# Side-chain changes in a minibinder against a GIY-YIG domain protein

The target was a bacterial GIY-YIG domain-containing protein.

Target sequence: MKSWFVYLLKCSDNSLYCGVTKDIKSRLLKHNQGTASKYTRARLPVELAAVHENLSKSEAYKLEYWIKKMPADKKISTLENWKFS

Starting minibinder sequence: NNIKISEDPFKTVDDFRDALLEFANSVIQYGSRRQARTARRFKRELYRAETLRDIRRILRAIRRFAKRNKSDEGALDLLDFLQERVDEQVRRQ

Modelled complex:
């Protein structure tokens, strides 16, 4: 089932936060309410910078793991252009 | 900007250790002093782990800790996913 997303948020300090969800709209709201992550709560407001959609759960967590390891200036392009075999 | 298909990052003892060390480091950085002490203990256990069964035992303890301390929903979900993956890898041995 391919209902998962990997997303990047641009934080108020211009850093990027990477997360996984089944509901982008709800997750972004929780971040901006300060109830989703300690990292983003300290760096509000946040906005959606990139999304990769239609992933399985396994694909989403694998992608999140690799994106977190990427240099900041590569994260958006890597996320948007990622291909699974 | 071509991105290759990556290998599975959740197969070996080293893979799971690295992922769990990232969780522990986050607790050390953003958690309370007491939570950080517990996370440092987990790091020591992770460095001593030699088998997937060692990882599985440590991961169970980390998940209990994360639940008690109301870790972020994303972190709890990742830990649950890692538990499923390590259980699968142990069965393949």
């Amino acid at each position: 089932m391919k209902s998962w997303f990997v997303y990047l948020l641009k934080c108020s300090d211009n850093s990027l936060y990477c997360g996984v969800t089944k509901d982008i709209k709800s997750r972004l709201l929780k971040h901006n309410q300060g109830t989703a992550s300690k990292y983003t709560r300290a760096r509000l407001p946040v906005e959606l910078a990139a999304v990769h959609e239609n992933l399985s759960k396994s694909e989403a967590y694998k992608l999140e793991y690799w994106i977190k390891k990427m240099p900041a200036d590569k994260k958006i392009s890597t996320l948007e252009n990622w291909k699974f075999s | 900007n071509n991105i290759k298909i990556s290998e599975d990052p959740f197969k070996t003892v080293d893979d799971f250790r690295d992922a769990l060390l990232e969780f522990a480091n986050s607790v050390i950085q953003y958690g309370s002093r007491r939570q950080a002490r517990t996370a440092r203990r987990f790091k020591r256990e992770l460095y001593r782990a030699e088998t997937l069964r060692d990882i599985r035992r440590i991961l169970r303890a980390i998940r209990r800790f994360a639940k008690r301390n109301k870790s972020d929903e994303g972190a709890l979900d990742l830990l649950d996913f890692l538990q499923e993956r390590v259980d699968e890898q142990v069965r393949r041995q």

All structures and outcomes here were computed, with a prediction rather than an experiment deciding each ranking.

## Helix 4 and the N-terminal loop

The first step, Leu78Lys, changed a leucine in binder helix 4 that lay against target Tyr61. The variant ranked far better than the start and became the running best. Lys78 kept that packing and formed a salt bridge with target Glu64, despite the nearby positive charge of target Lys68. Lysine probably suited the site because its hydrocarbon stem could cover the ring while its amine reached the acid. Elsewhere, binder Glu22 switched from target Lys69 to Lys68, and binder Tyr30 replaced Asp72 in hydrogen bonding to target Lys38.

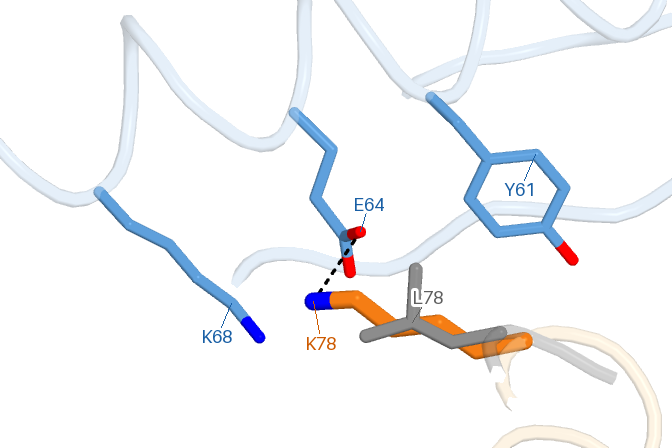
Leu78Lys beside target Tyr61, Glu64 and Lys68, with the old side chain gray, the new one orange and target residues blue. Each close-up shows one of several predicted models, with close polar atoms joined by dashes; the description keeps to bonds found in a majority of the models.

Asp8Gln+Asp77Ile replaced a loop aspartate resting on target Lys62 and a helix 4 aspartate that grazed target Tyr61. The pair greatly underperformed the running best in silico and was dropped. Both new residues made only glancing contact, and binder Glu84 lost its salt bridge to target Lys57. Removing negative charge near a lysine-rich surface may have been costly, although neither change was isolated.

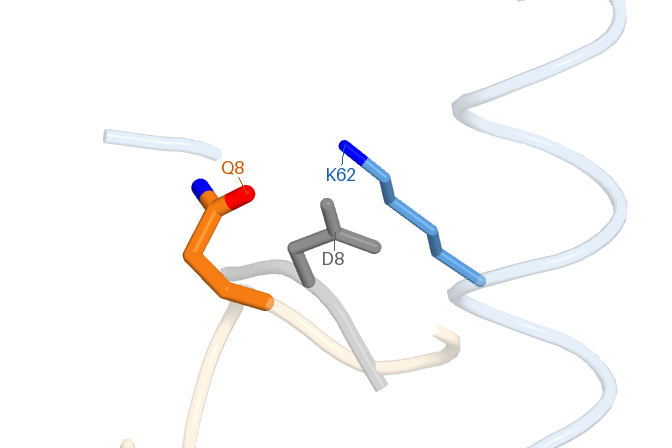
Asp8Gln beside target Lys62.

Lys78Asp reversed the charge of the binder residue that touched target Tyr61 and Glu64. It ranked far worse, so lysine stayed. The complex could not be modelled reliably, but a short acid would plausibly cover the ring poorly and repel Glu64.

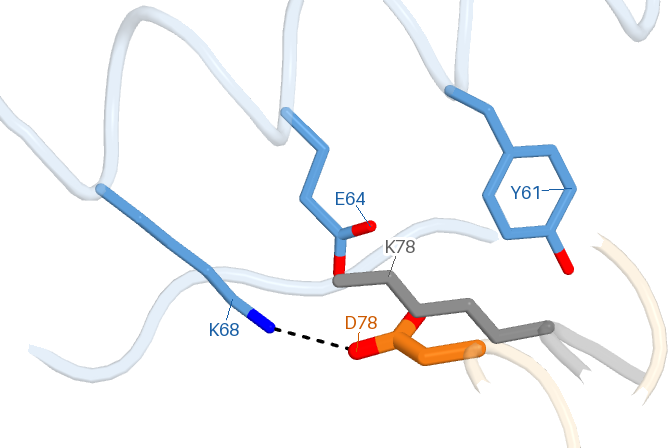
Lys78Asp with target Tyr61, Glu64 and Lys68.

Phe10Leu+Glu22Thr altered a loop phenylalanine lying on target Tyr61 and Lys62, and the helix 1 glutamate paired with target Lys68. The step was expected to reduce affinity sharply and was not kept. The binder shifted, leaving Leu10 against target Tyr65 and Thr22 without a lasting partner, while binder Asp72 and Glu73 lost their salt bridges to target Arg27. Either the missing ring or the missing acid could have been responsible.

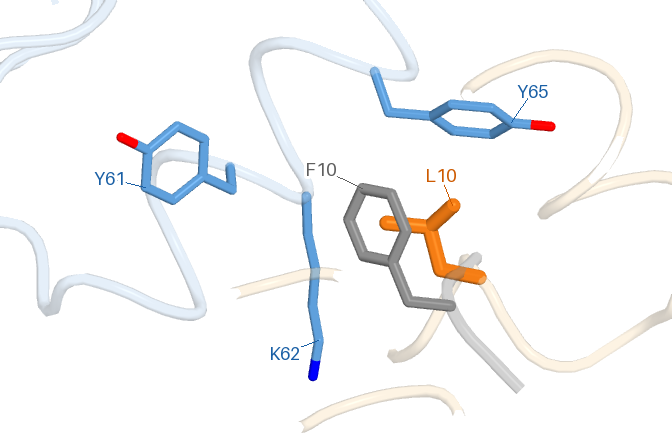
Phe10Leu among target Tyr61, Lys62 and Tyr65.

## Contacts around target Lys57 and Lys62

In Asp8Ser+Glu84Asp, the original loop residue leaned on target Lys62, and the helix 4 glutamate formed a salt bridge with target Lys57. This variant ranked worse and was set aside. Ser8 hydrogen bonded to Lys62, but binder Phe10 lost contact with that lysine, and Asp84 scarcely reached Lys57. The shorter acid may have lacked the necessary reach, though the serine could also have contributed.

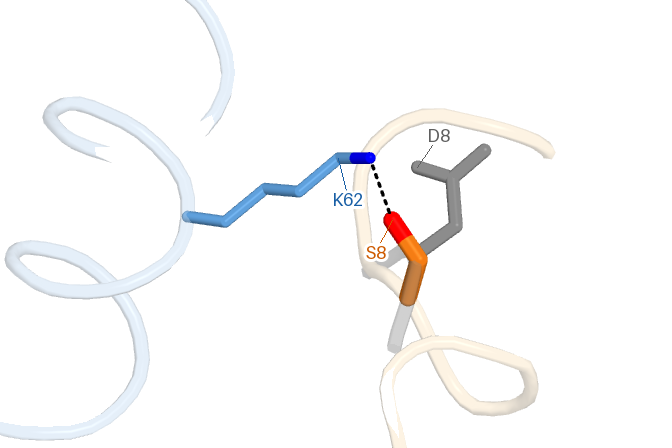
Asp8Ser next to target Lys62.

Asp8Glu lengthened the acid lying against target Lys62. The ranking was essentially unchanged, and aspartate was retained. Glu8 preserved the packing and added a salt bridge to the lysine, which suggested that either acid was tolerated and that an extra modelled contact need not bring an advantage.

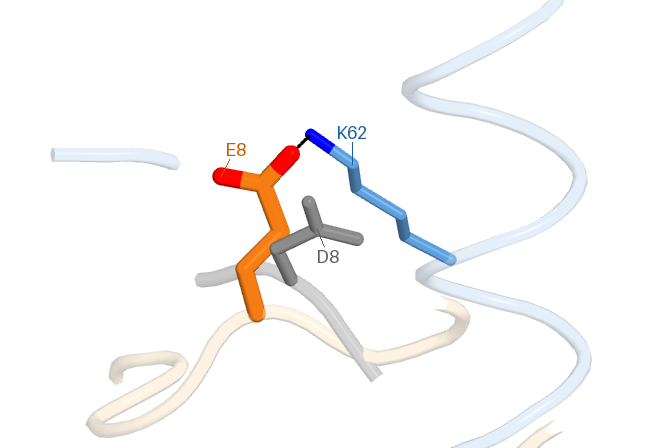
Asp8Glu next to target Lys62.

Phe81Leu changed the helix 4 ring that covered target Lys57, Ser58 and Tyr61. It underperformed in silico by a wide margin and was discarded. No dependable binding arrangement emerged. Leucine is also hydrophobic, so the site probably depended on the size or flat aromatic face of phenylalanine.

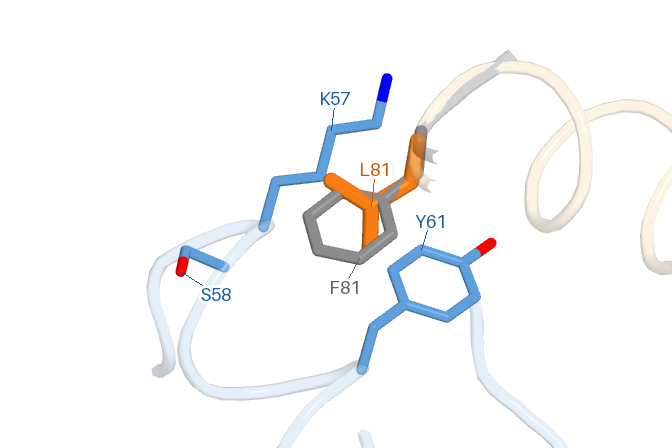
Phe81Leu with target Lys57, Ser58 and Tyr61.

## The flanks near target Trp66 and Arg27

Ser6Gly+Asp77Glu changed a loop serine resting on target Trp66 and the helix 4 aspartate that brushed target Tyr61. Together they outperformed the running best in silico, and both were carried forward. Glu77 formed a salt bridge with target Arg27, which binder Asp72 relinquished, while Gly6 only skimmed target Trp66 and Trp82. Binder Asp18 gained a hydrogen bond to target Tyr65 and a salt bridge to target Lys69. The longer acid, a more flexible loop, or both may have helped.

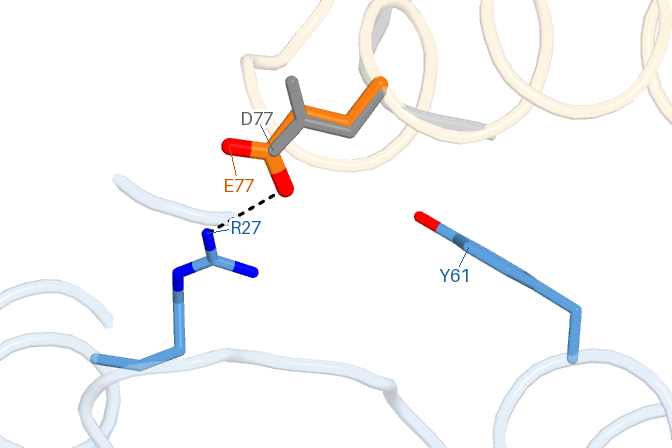
Asp77Glu with target Arg27 and Tyr61.

Ile5Pro+Lys67Arg involved a loop isoleucine nestled against target Trp66 and Trp82, and a helix 3 lysine with no persistent target contact. Affinity was expected to fall, and the running best stood. Pro5 merely grazed Trp82, Arg67 found no partner, and binder Asp18 lost its polar contacts. Poorer packing on the tryptophans seemed the likelier cause, though the changes were not separated.

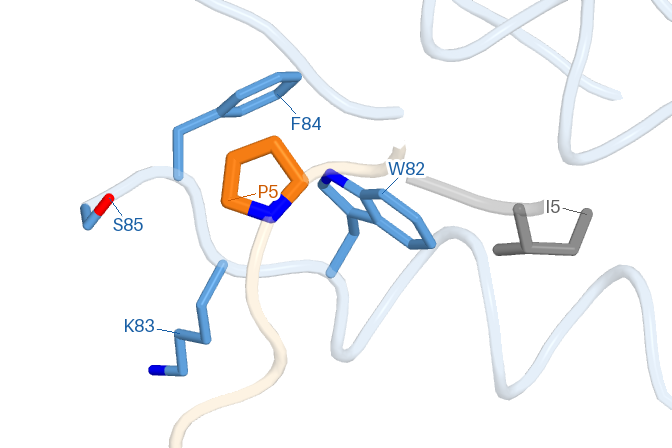
Ile5Pro near target Trp82, Lys83, Phe84 and Ser85, with the old binder laid onto the new pose.

Pro9Lys+Asp72Ala replaced a loop proline seated against target Lys62, Tyr65 and Trp66, and an aspartate in another loop that touched target Ala36 and Ser37. The variant ranked far worse and was abandoned. Its placement was too uncertain to assign contacts. A lysine beside target Lys62 might have been repelled, but a cost from losing Asp72 could not be excluded.

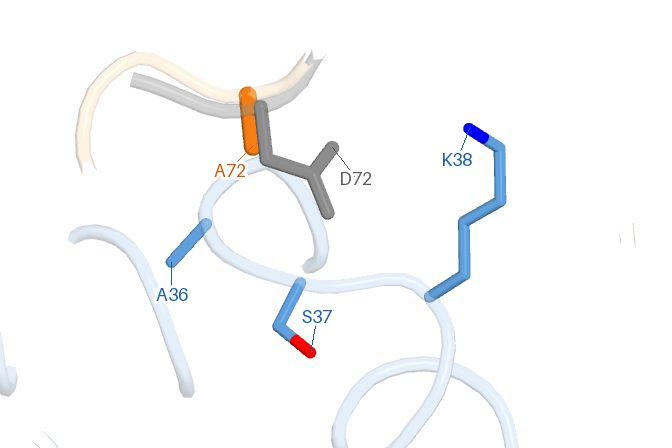
Asp72Ala near target Ala36, Ser37 and Lys38, with the variant laid onto the earlier design's pose.

Glu22Gln+Asp72Val neutralized the acid paired with target Lys68 and the acid beside target Ala36 and Ser37. A large reduction in affinity was predicted, so neither change was kept. Gln22 settled against target Tyr65, and Val72 had no stable contact. Binder Glu73 lost its salt bridges to target Arg27 and Lys30, and binder Glu77 also parted from Arg27. The cost probably reflected this wider loss of charge pairing.

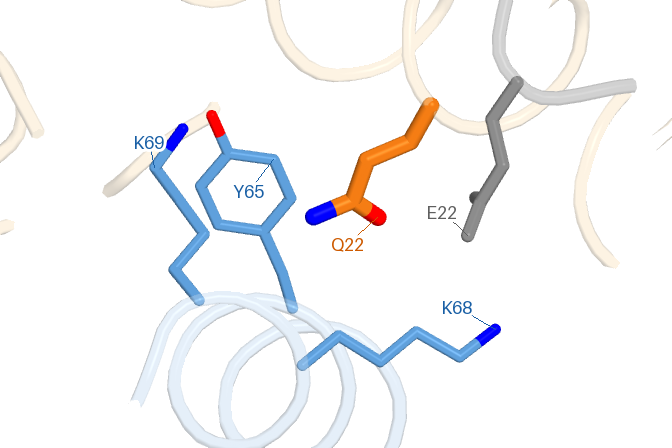
Glu22Gln with target Tyr65, Lys68 and Lys69.

## The helical face around target Tyr61 and Tyr65

Pro9Asp changed only the proline that sat against target Lys62, Tyr65 and Trp66. It greatly underperformed in silico, and proline remained. The prediction gave no trustworthy pose. Since an acid fared badly even beside a lysine, as had the earlier variant containing Lys9, proline's compact nonpolar ring or backbone rigidity probably mattered more than charge.

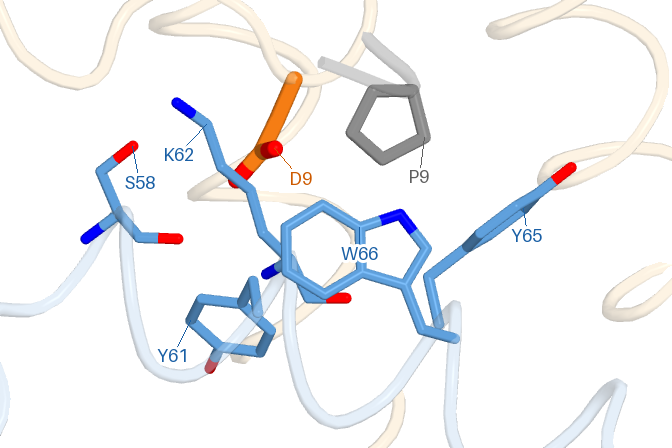
Pro9Asp near target Ser58, Tyr61, Lys62, Tyr65 and Trp66, with the variant laid onto the earlier design's pose.

Phe10Met+Phe81Leu removed the loop ring touching target Tyr61, Lys62 and Tyr65, along with the helix 4 ring over target Lys57, Ser58 and Tyr61. This combination ranked far worse and was rejected. The binder could not be positioned with confidence. Phe81Leu alone had behaved similarly, so the effect of methionine remained unknown.

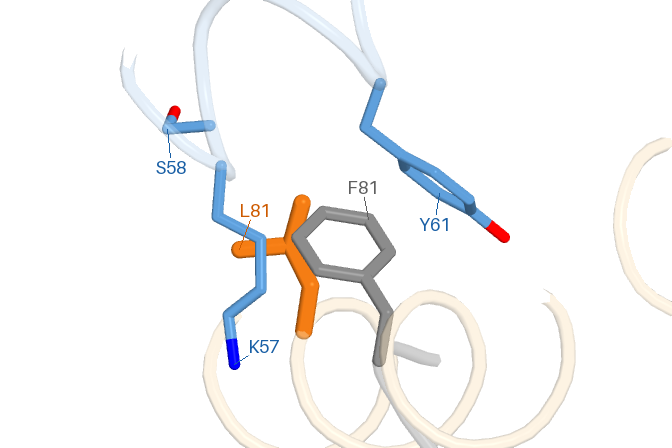
Phe81Leu, made alongside Phe10Met, with target Lys57, Ser58 and Tyr61.

Ile3Gln+Phe81Leu replaced the same helix 4 ring and a loop isoleucine that lay on target Lys69. It was expected to reduce affinity greatly and was not adopted. Again the binding geometry was unresolved. Loss of Phe81 was a plausible explanation by itself, leaving little to infer about position 3.

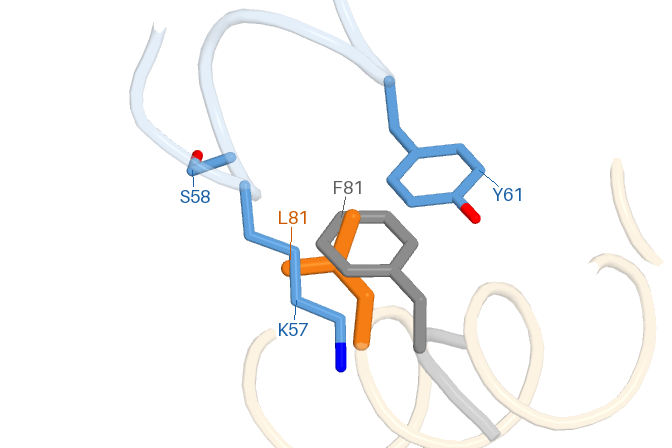
Phe81Leu, made alongside Ile3Gln, with target Lys57, Ser58 and Tyr61.

## Binder helix 1

Glu22Phe put an aromatic ring in place of the acid paired with target Lys68. The design ranked far worse, and glutamate stayed. Phe22 lay against the lysine but could form no salt bridge, and binder Asp72 lost contact with target Ala36. Every variant with a neutral residue here had fared badly, and this single change pointed most directly to a need for negative charge.

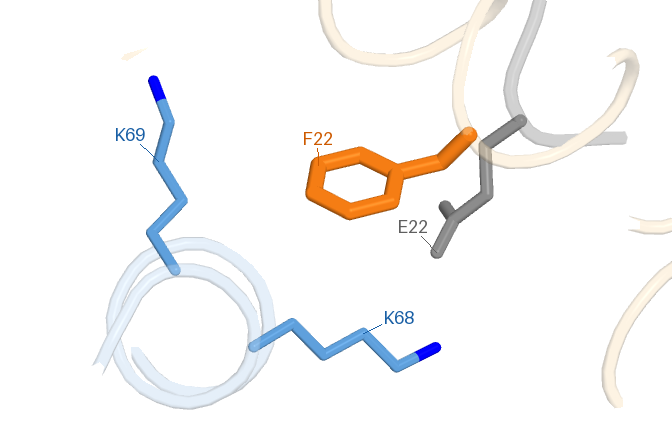
Glu22Phe beside target Lys68 and Lys69.

Asp15Gly removed a helix 1 side chain that had no consistent target contact. It ranked better and became the running best. Gly15 only brushed target Tyr65, but binder Asp18 now packed against that ring, binder Ile3 met target Trp66, and binder Asp8 formed a salt bridge with target Lys62. Glycine's own contact did not explain the gain; removing the side chain may have let its neighbours settle closer.

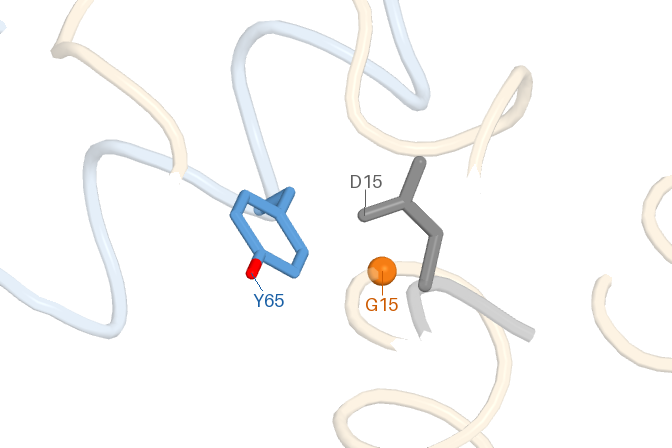
Asp15Gly near target Tyr65.

## The interface as a whole

The overall best design carried Ser6Gly+Asp15Gly+Asp77Glu+Leu78Lys. It ranked far better than the start, and its interface was predicted with confidence.

Final sequence: NNIKIGEDPFKTVDGFRDALLEFANSVIQYGSRRQARTARRFKRELYRAETLRDIRRILRAIRRFAKRNKSDEGALEKLDFLQERVDEQVRRQ

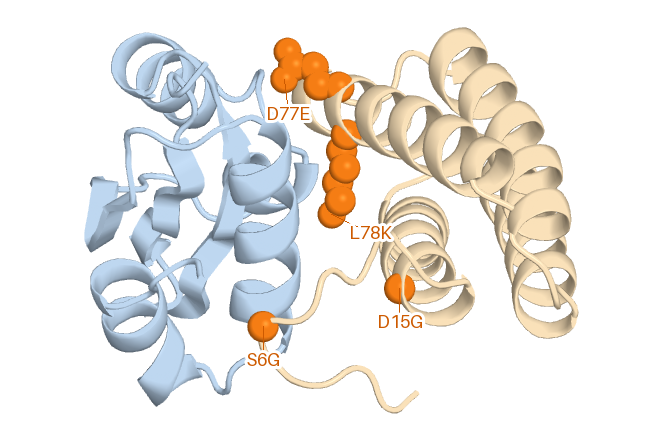
The final complex, with the target pale blue, the binder pale orange and side chains that differ from the start as orange spheres.

The predictions favored a binder that covered target Tyr61, Tyr65 and Trp66. Single changes most clearly supported an aromatic ring at binder position 81, proline at 9, glutamate at 22 facing target Lys68, and lysine at 78 reaching across target Tyr61 to Glu64. Binder Phe10 and Ile5 extended the nonpolar packing, though their evidence came only from paired changes.

Around this core, the predictions favored acids facing the target's basic residues: either aspartate or glutamate at binder position 8 and, less certainly, Asp72, Glu77 and Glu84, opposite target Lys38, Arg27 and Lys57 respectively. Glycine was preferred to aspartate at binder position 15. The binder changes to avoid, by these predictions, were shrinking Phe81 to leucine, putting a charge in place of Pro9, neutralizing Glu22 and placing aspartate at 78.